The starting design is an 81-residue minibinder that lays two helices against a probable nicotinate-nucleotide adenylyltransferase from Eubacteriales. All structures and outcomes described here are computed, and none has been measured in an experiment.

Target sequence: MRRAIYGGSFNPIHNDHVKLALQFAEQFELDKVTLIPTHYTPLKDNSHIADGEHRYQMCLLATQGHPKLEVSDIELRREGPSYTADTIAQLMNGEDSLYLIVGADMYMTLDKWHDCQFIFDHVTILVAPRDEVDYDSLNEKYLFYREQYDCRTLIAHQAIGELSSTLVREGIAAGADVSHMIAPRVLDYIRQHDLYQ

Starting binder sequence: MLNERGETEREERIRLLRRSFYERYMALEDVMAQILRMSRQAERDGDKELAEALMDVVKRMNYALQELMEAFQELIAELRR

Predicted starting complex, target first:
């Protein structure tokens, strides 16, 4: 099975998260994309982040009806710092080909991540151009990563989406209409639990 | 009318085409990566002329591969419209 991991805070998940996951699945022939909400400690500045269980539930609601998308709480159940290398190690099964979806800005610093060589040994990276990180910048970094770390990358040629969770949260806090930015079921959930007030 | 995956014949043909393309793309990319490693080895060996020649080949192969990937991604987008 060709499975991608898509980690993020998803605070909240929005329509461009789902669009990106579906477009990568289509463009790169993935069988599954597993969205994985990250763990956060509530002891720091968490006034603007929903609890992990809420973010997990919103991901479940946003991905309903998409058979290629699934959600895992594996990072939320884990104690201590949540590193992508540990998530990959837990999801390896010897049968799946693993892929890792990363943001364009994150791709430019992957070699600074915890245990990055382990990540590069076990996944193919999926990335799309976004904002000021264009295709040529990604392609230059890809050759560097291929030579230095034997890291495999597949690059989408077109940027995917422009929404952000910050825009959604700011819209909700201002009482603006965000129904075009998030799934209706996610908006209902946010209202039911008074999130992002 | 639908296969074991719930696909029409057209959807199955598109899926098989994607798999065929990516299999061959990855094989060619592996060849380029081997030449890249040869270029770096030549550099470590002090053969700067060979290292530069091999790196030029890598750059040319990379452009060709990225053109193929772009063209294929455009094709798939058209088939899904």
């Amino acid at each position: 099975m060709r499975r991608a991991i898509y980690g993020g805070s998803f605070n909240p998940i929005h329509n461009d998260h789902v669009k990106l996951a579906l477009q990568f699945a289509e463009q790169f022939e993935l069988d599954k994309v597993t969205l994985i909400p990250t763990h956060y400690t509530p002891l720091k500045d968490n006034s603007h982040i929903a609890d992990g269980e809420h973010r997990y539930q919103m991901c479940l609601l946003a991905t309903q009806g998409h058979p290629k998308l699934e959600v895992s709480d594996i990072e939320l159940r884990r104690e201590g710092p949540s590193y992508t290398a540990d998530t990959i190690a837990q999801l390896m099964n010897g049968e799946d080909s693993l892929y890792l979806i990363v943001g364009a800005d994150m791709y430019m610093t992957l070699d600074k991540w915890h245990d990055c060589q382990f990540i590069f040994d076990h996944v193919t990276i999926l990335v799309a151009p976004r904002d000021e990180v264009d295709y040529d910048s990604l392609n230059e970094k890809y050759l560097f990563y291929r030579e230095q770390y034997d890291c495999r990358t597949l690059i989408a040629h077109q940027a995917i989406g422009e929404l952000s969770s910050t825009l959604v949260r700011e819209g909700i806090a201002a009482g603006a209409d965000v129904s075009h930015m998030i799934a209706p079921r996610v908006l209902d959930y946010i209202r039911q639990h008074d999130l992002y007030q | 009318m639908l296969n074991e995956r719930g696909e029409t014949e057209r959807e199955e043909r598109i899926r098989l085409l994607r798999r065929s393309f990516y299999e061959r793309y990855m094989a060619l990319e592996d060849v380029m990566a081997q030449i890249l490693r040869m270029s770096r080895q030549a550099e470590r060996d002090g053969d700067k002329e060979l290292a530069e020649a091999l790196m030029d080949v890598v750059k040319r192969m990379n452009y060709a591969l990225q053109e193929l990937m772009e063209a294929f991604q455009e094709l798939i987008a058209e088939l899904r419209r």

On the binder's first helix, Arg18, Arg19 and Tyr22 meet the target's stretch from Glu26 to Asp31, while Tyr25 and Met26 rest on Leu154 in a target strand. Further along, binder Glu29, Asp30, Met32, Ala33, Leu36 and Arg40 face the target helix that carries Tyr142, Arg146 and Glu147. The binder's second helix runs from Asn62, beside target Asn139 and Leu143, past target Tyr135 and His157, to Arg80, which pairs with target Glu26. Each step is compared with the template, meaning the best design so far.

In what direction, if any, would M26Y move predicted binding to the target?

Downward. Binder Met26 lies against target Leu154, whereas the tyrosine only grazes target Thr124, Arg152 and Leu154. The salt bridge from binder Arg19 to target Glu29 also disappears. A rigid ring may settle on this strand less easily than a flexible methionine, and the starting design remains the template.

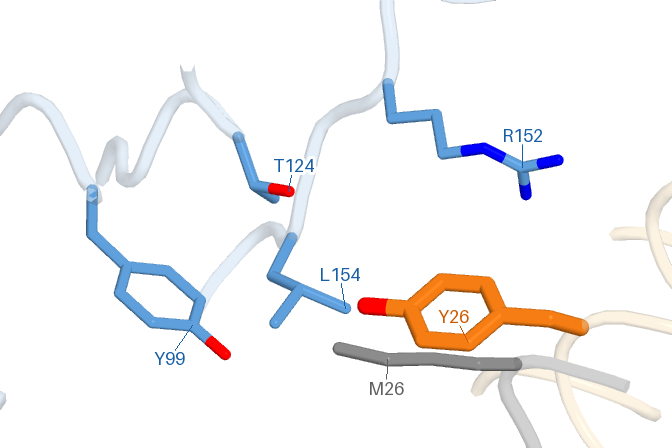
M26Y is shown near target Thr124, Arg152 and Leu154, with the old side chain gray, the new one orange and target residues blue. The close-ups each come from a single predicted structure, whose polar contacts are dashed; the text follows the consensus of the predictions, so the two can differ.

Can you tell me whether L36N improves or worsens modelled binding?

It worsens it greatly and is dropped. Binder Leu36 leans on target Arg146 and Glu147, whose side chains offer nonpolar carbon below their charged tips. A short, polar asparagine probably covers that surface poorly, though the variant has no reliable pose in which to check this.

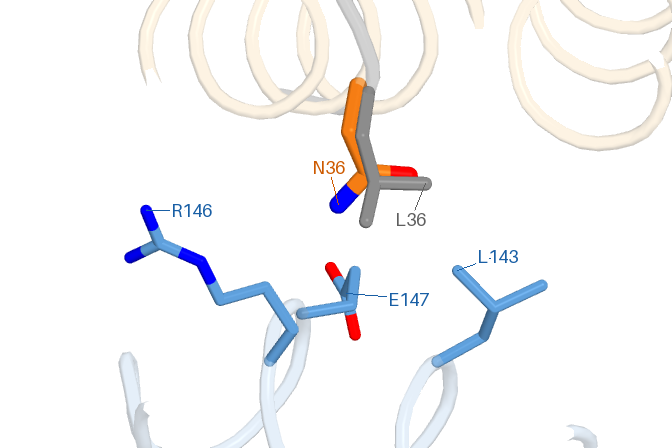
L36N is overlaid on the template's pose beside target Leu143, Arg146 and Glu147.

What's the predicted effect of M32T on binding?

Negative, and strongly so. Binder Met32 reaches the ring of target Tyr142, and with threonine there the binder cannot be placed with confidence. Threonine is shorter and branches close to the backbone, so it may both fall short of the ring and unsettle the helix. Methionine stays.

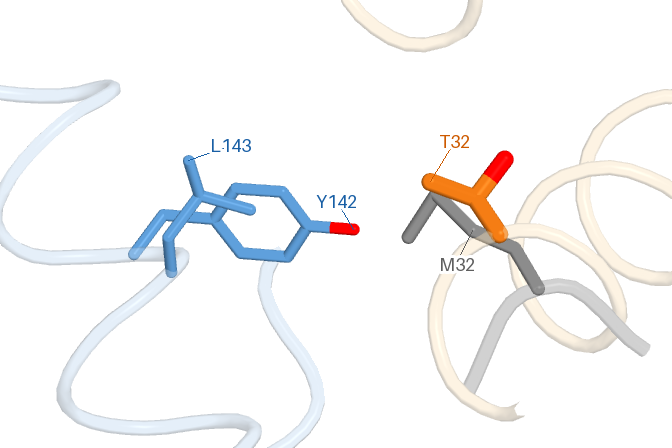
M32T appears with target Tyr142 and Leu143.

What does M26W+E29I+E70Y do to the computed binding?

It impairs it severely, and the template stands. No dependable pose emerges, so only the old contacts are known: binder Met26 on target Leu154, binder Glu70 on target His157, and binder Glu29 making a hydrogen bond to target Tyr142 and a salt bridge to target Arg146. An isoleucine side chain can make neither polar link, but the new aromatic rings could also be responsible.

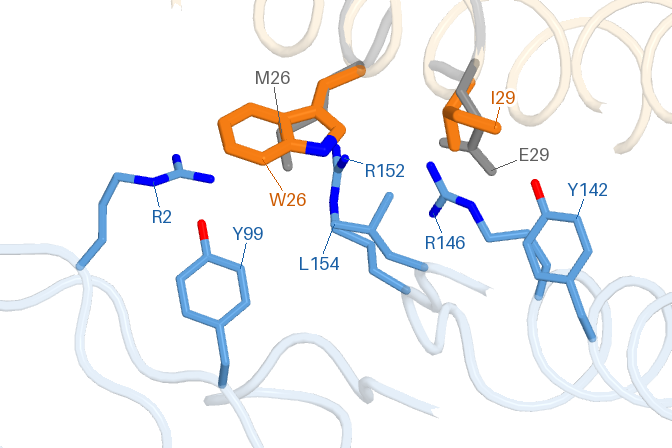
M26W and E29I are overlaid on the template's pose near target Tyr142, Arg146, Arg152 and Leu154.

What is the expected affinity change for the Y22L+E29Y+E70Q variant?

A decrease. Binder Leu22 still touches target Phe28 but lacks the tyrosine's hydrogen bond to the backbone of target Gln27. Binder Tyr29 hydrogen-bonds to target Asn139 and lies against Tyr142 and Ile155, giving up the salt bridge to target Arg146, while binder Gln70 lets go of target His157. The pose shifts, and binder Tyr25 and Leu36 lose their packing. The new contacts apparently fail to repay these losses, and none of the substitutions is kept.

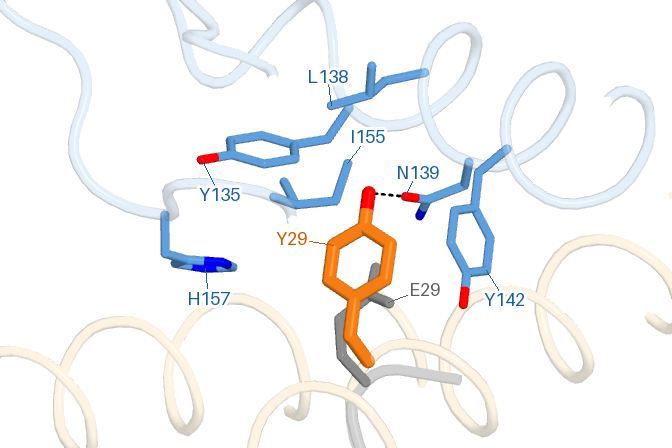
E29Y is shown among target Asn139, Tyr142 and Ile155, with the old binder overlaid on the new pose.

How would you characterise the predicted binding outcome of Y22K?

Badly impaired binding, so tyrosine stays. Binder Tyr22 covers target Gln27 and Phe28 and hydrogen-bonds to the Gln27 backbone. Lysine replaces that broad ring with a thin, charged chain, which plausibly explains the loss, although the variant's placement is too uncertain to confirm it.

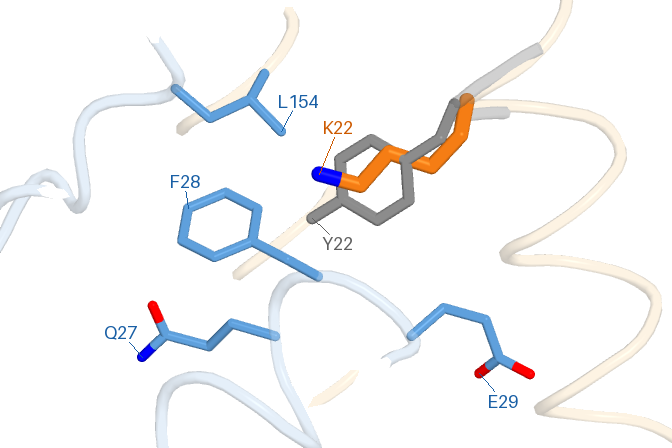
Y22K is overlaid on the template's pose by target Gln27, Phe28 and Glu29.

In what direction, if any, would E29D+L36H+Q73N move modelled binding?

Sharply downward, and the set is discarded. In the template, binder Glu29 holds target Tyr142 and Arg146, Leu36 rests on target Arg146 and Glu147, and Gln73 hydrogen-bonds to target His157. Aspartate and asparagine shorten the reach, and histidine puts a polar ring where leucine was. Without a trustworthy pose, the blame cannot be divided.

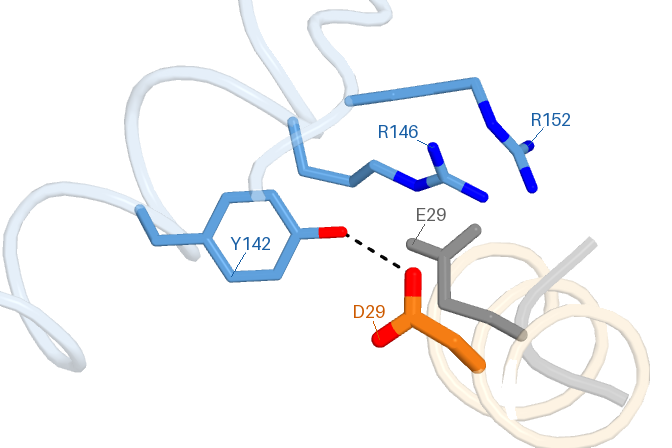
E29D appears with target Tyr142, Arg146 and Arg152.

Can you tell me whether R80Y improves or worsens predicted binding?

Neither; it looks neutral. Binder Tyr80 still lies against target Glu26, though the arginine's salt bridge is gone. That charge pair at the edge of the interface seems to add little, and the template keeps Arg80.

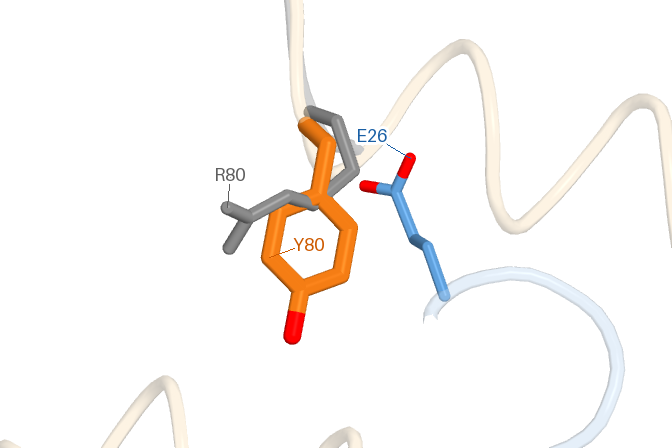
R80Y is shown next to target Glu26.

What's the computed effect of N62L on binding?

Positive, by a wide margin. Binder Asn62 hydrogen-bonds to target Asn139 and touches Leu143, whereas leucine nestles against target Asn139, Tyr142 and Leu143 together. Binder Met32 also gains contact with target Leu143, as do binder Met26 with target Arg152 and binder Glu29 with target Arg146. Burying this largely nonpolar patch probably outweighs the hydrogen bonds lost here and at binder Gln66 and Gln73. The variant becomes the template.

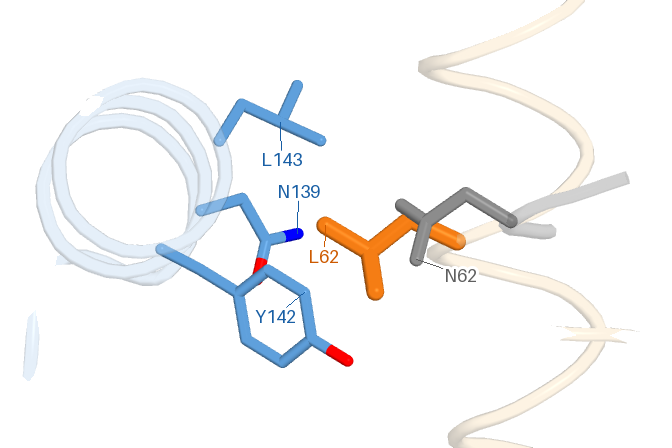
N62L is shown with target Asn139, Tyr142 and Leu143.

What does M26S do to the predicted binding?

It leaves it about unchanged. In this template binder Met26 lies on target Arg152, which serine only brushes. The methionine's contact therefore looks dispensable, and the earlier trouble with tyrosine may have come from its bulk. Serine is not adopted.

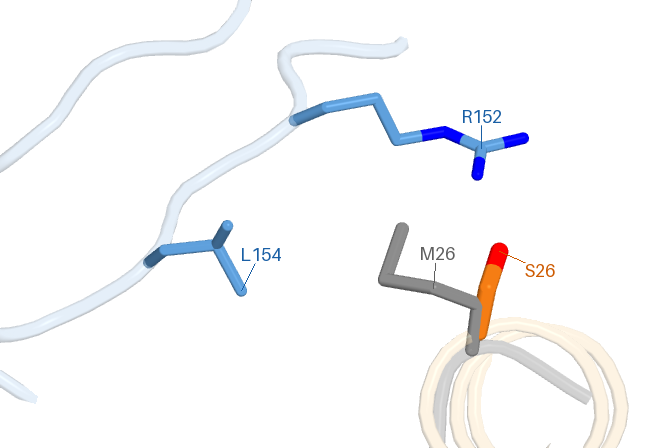
M26S appears beside target Arg152 and Leu154.

What is the expected affinity change for the R40N variant?

None to speak of. Binder Asn40 stays in contact with target Glu147 without the arginine's salt bridge. Charge pairs open to water often contribute little, which may be the case here. The template is unchanged.

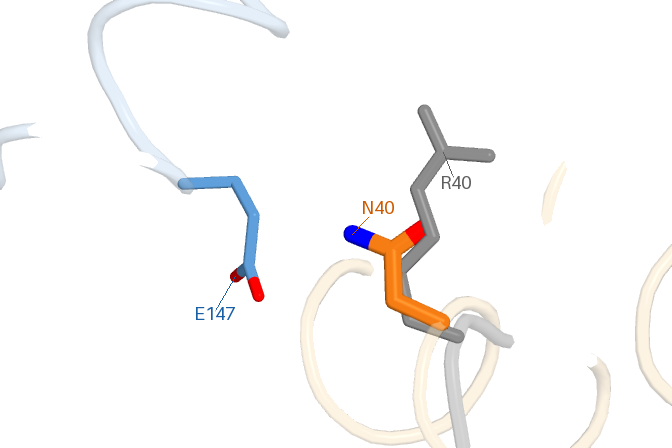
R40N is shown facing target Glu147.

How would you characterise the modelled binding outcome of R40H?

Essentially unchanged binding, so histidine is not carried forward. It too touches target Glu147 with no salt bridge. Target Arg146 meanwhile gains packing from binder Leu36 and loses it from binder Glu29. Position 40 of the binder appears tolerant of different polar side chains.

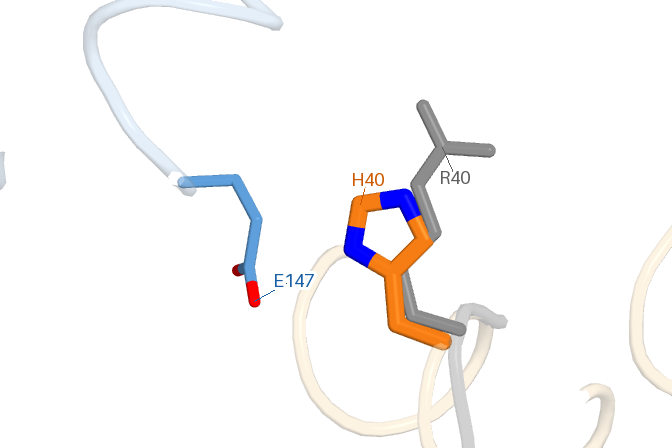
R40H is shown facing target Glu147.

In what direction, if any, would E29D+D30S+E70Q move predicted binding?

Steeply downward. In the template, binder Glu29 and Asp30 each form salt bridges with target Arg146 and Arg152. The shorter Asp29 keeps its hydrogen bond to target Tyr142 and its bridge to Arg146, but loses its close packing and its link to Arg152. Binder Ser30 merely skims target Arg146, while Gln70 still touches target His157. The weakened acidic pair is the likeliest cause, though no substitution is tested alone, and the set is dropped.

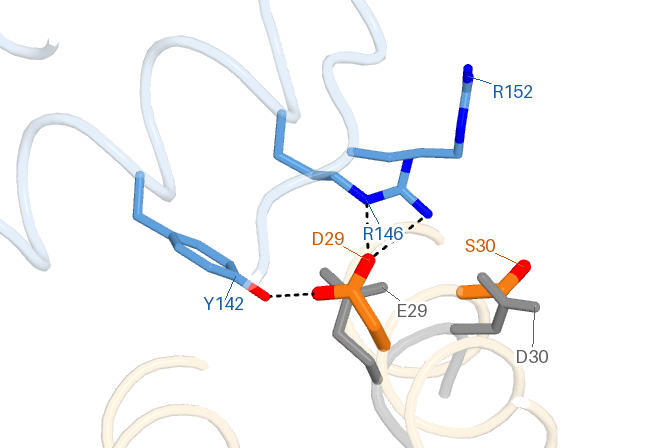
E29D and D30S are shown with target Tyr142, Arg146 and Arg152.

Can you tell me whether R18K+Q66T+Q73E improves or worsens computed binding?

Neither; it comes out about level, and the template stands. Binder Lys18 keeps the arginine's links to the backbone of target Glu26 and to target Glu29, and adds a salt bridge to Glu26. Binder Thr66 loses the glutamine's hydrogen bond to target Asn139. Binder Glu73 still touches target Gln27 but brings negative charge near target Glu26. These changes may cancel, or each may matter little.

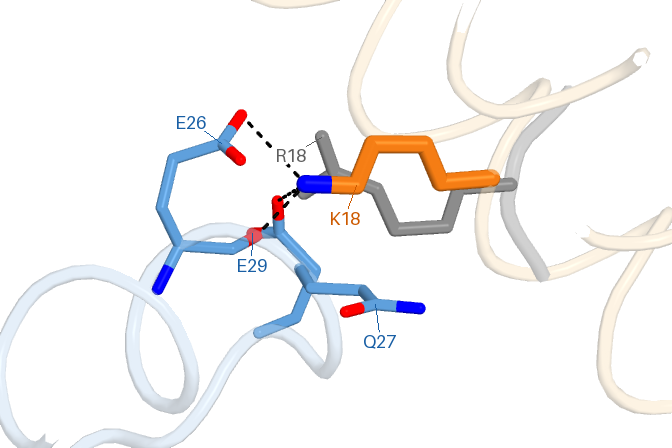
R18K appears with target Glu26, Gln27 and Glu29.

What's the predicted effect of R40K+Y63K+E70W on binding?

Positive. Where binder Glu70 touches only target His157, tryptophan spreads over target Tyr135, Ala156 and His157 and hydrogen-bonds to the backbone of Ile155. Binder Lys63 forms a salt bridge with target Asp136, where tyrosine had no lasting contact, and Lys40 touches target Glu147 without the former bridge. The broad ring and the new charge pair are both plausible contributors, but the credit belongs to the set, which enters the template whole.

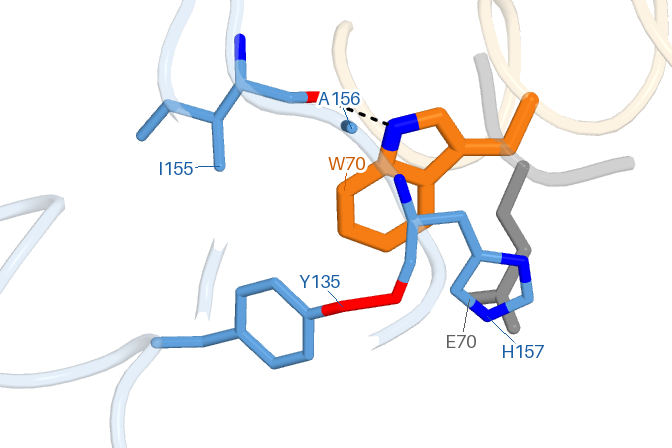
E70W is shown with target Tyr135, Ile155, Ala156 and His157.

What does R18A do to the modelled binding?

It enhances it, and alanine is carried forward. Binder Arg18 hydrogen-bonds to the backbone of target Glu26 and Gln27 and pairs with target Glu29, while alanine simply touches that glutamate. These local losses do not explain the gain. Elsewhere, binder Tyr22 regains contact with target Phe28, and binder Arg19 pairs with target Asp31 while nearing the like charge of target Arg2. The small, helix-favoring alanine may let its neighbors settle better.

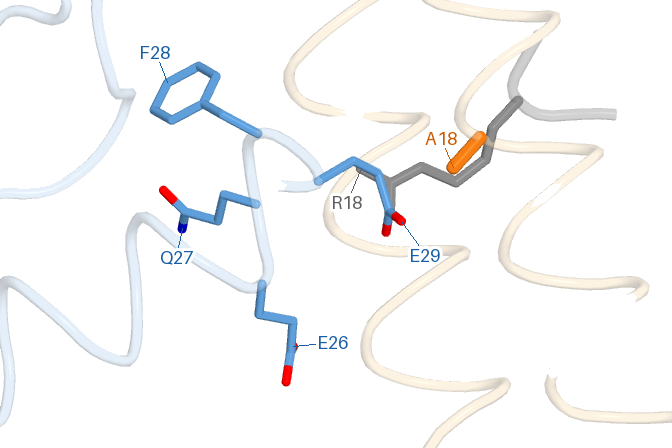
R18A appears with target Glu26, Gln27, Phe28 and Glu29.

The best design overall carries R18A+R40K+N62L+Y63K+E70W. It is predicted to bind far better than the start, with a confidently modelled interface.

Final binder sequence: MLNERGETEREERIRLLARSFYERYMALEDVMAQILRMSKQAERDGDKELAEALMDVVKRMLKALQELMWAFQELIAELRR

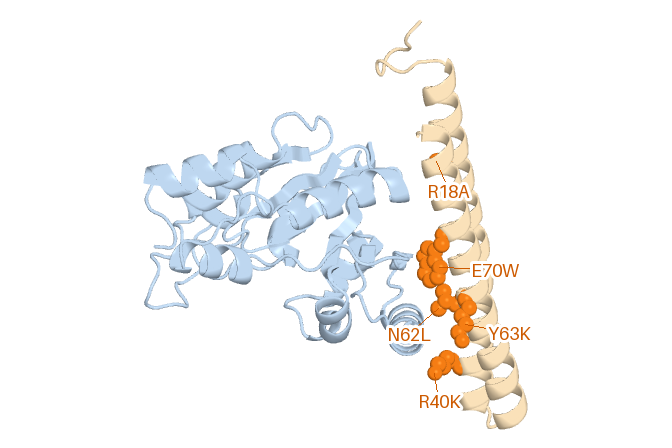
The whole final complex is shown with the target pale blue, the binder pale orange and the side chains that differ from the start as orange spheres.

What, then, does this target want from a binder?

The predictions most clearly favor nonpolar cover for the target helix from Asn139 to Glu147, supplied by binder Leu62, Leu36 and Met32. They also favor binder Tyr22 against target Gln27 and Phe28. Combined substitutions give less direct support to acidic binder Glu29 and Asp30 facing target Arg146 and Arg152, and to binder Trp70 by target Tyr135 and His157 together with Lys63 opposite target Asp136.

Alanine is favored over arginine at binder position 18, and the salt bridges at positions 40 and 80 look optional. The changes to avoid in the binder are short polar side chains at 32 or 36, lysine at 22, a bulky ring at 26 and, probably, shortening or removing the acids at 29 and 30.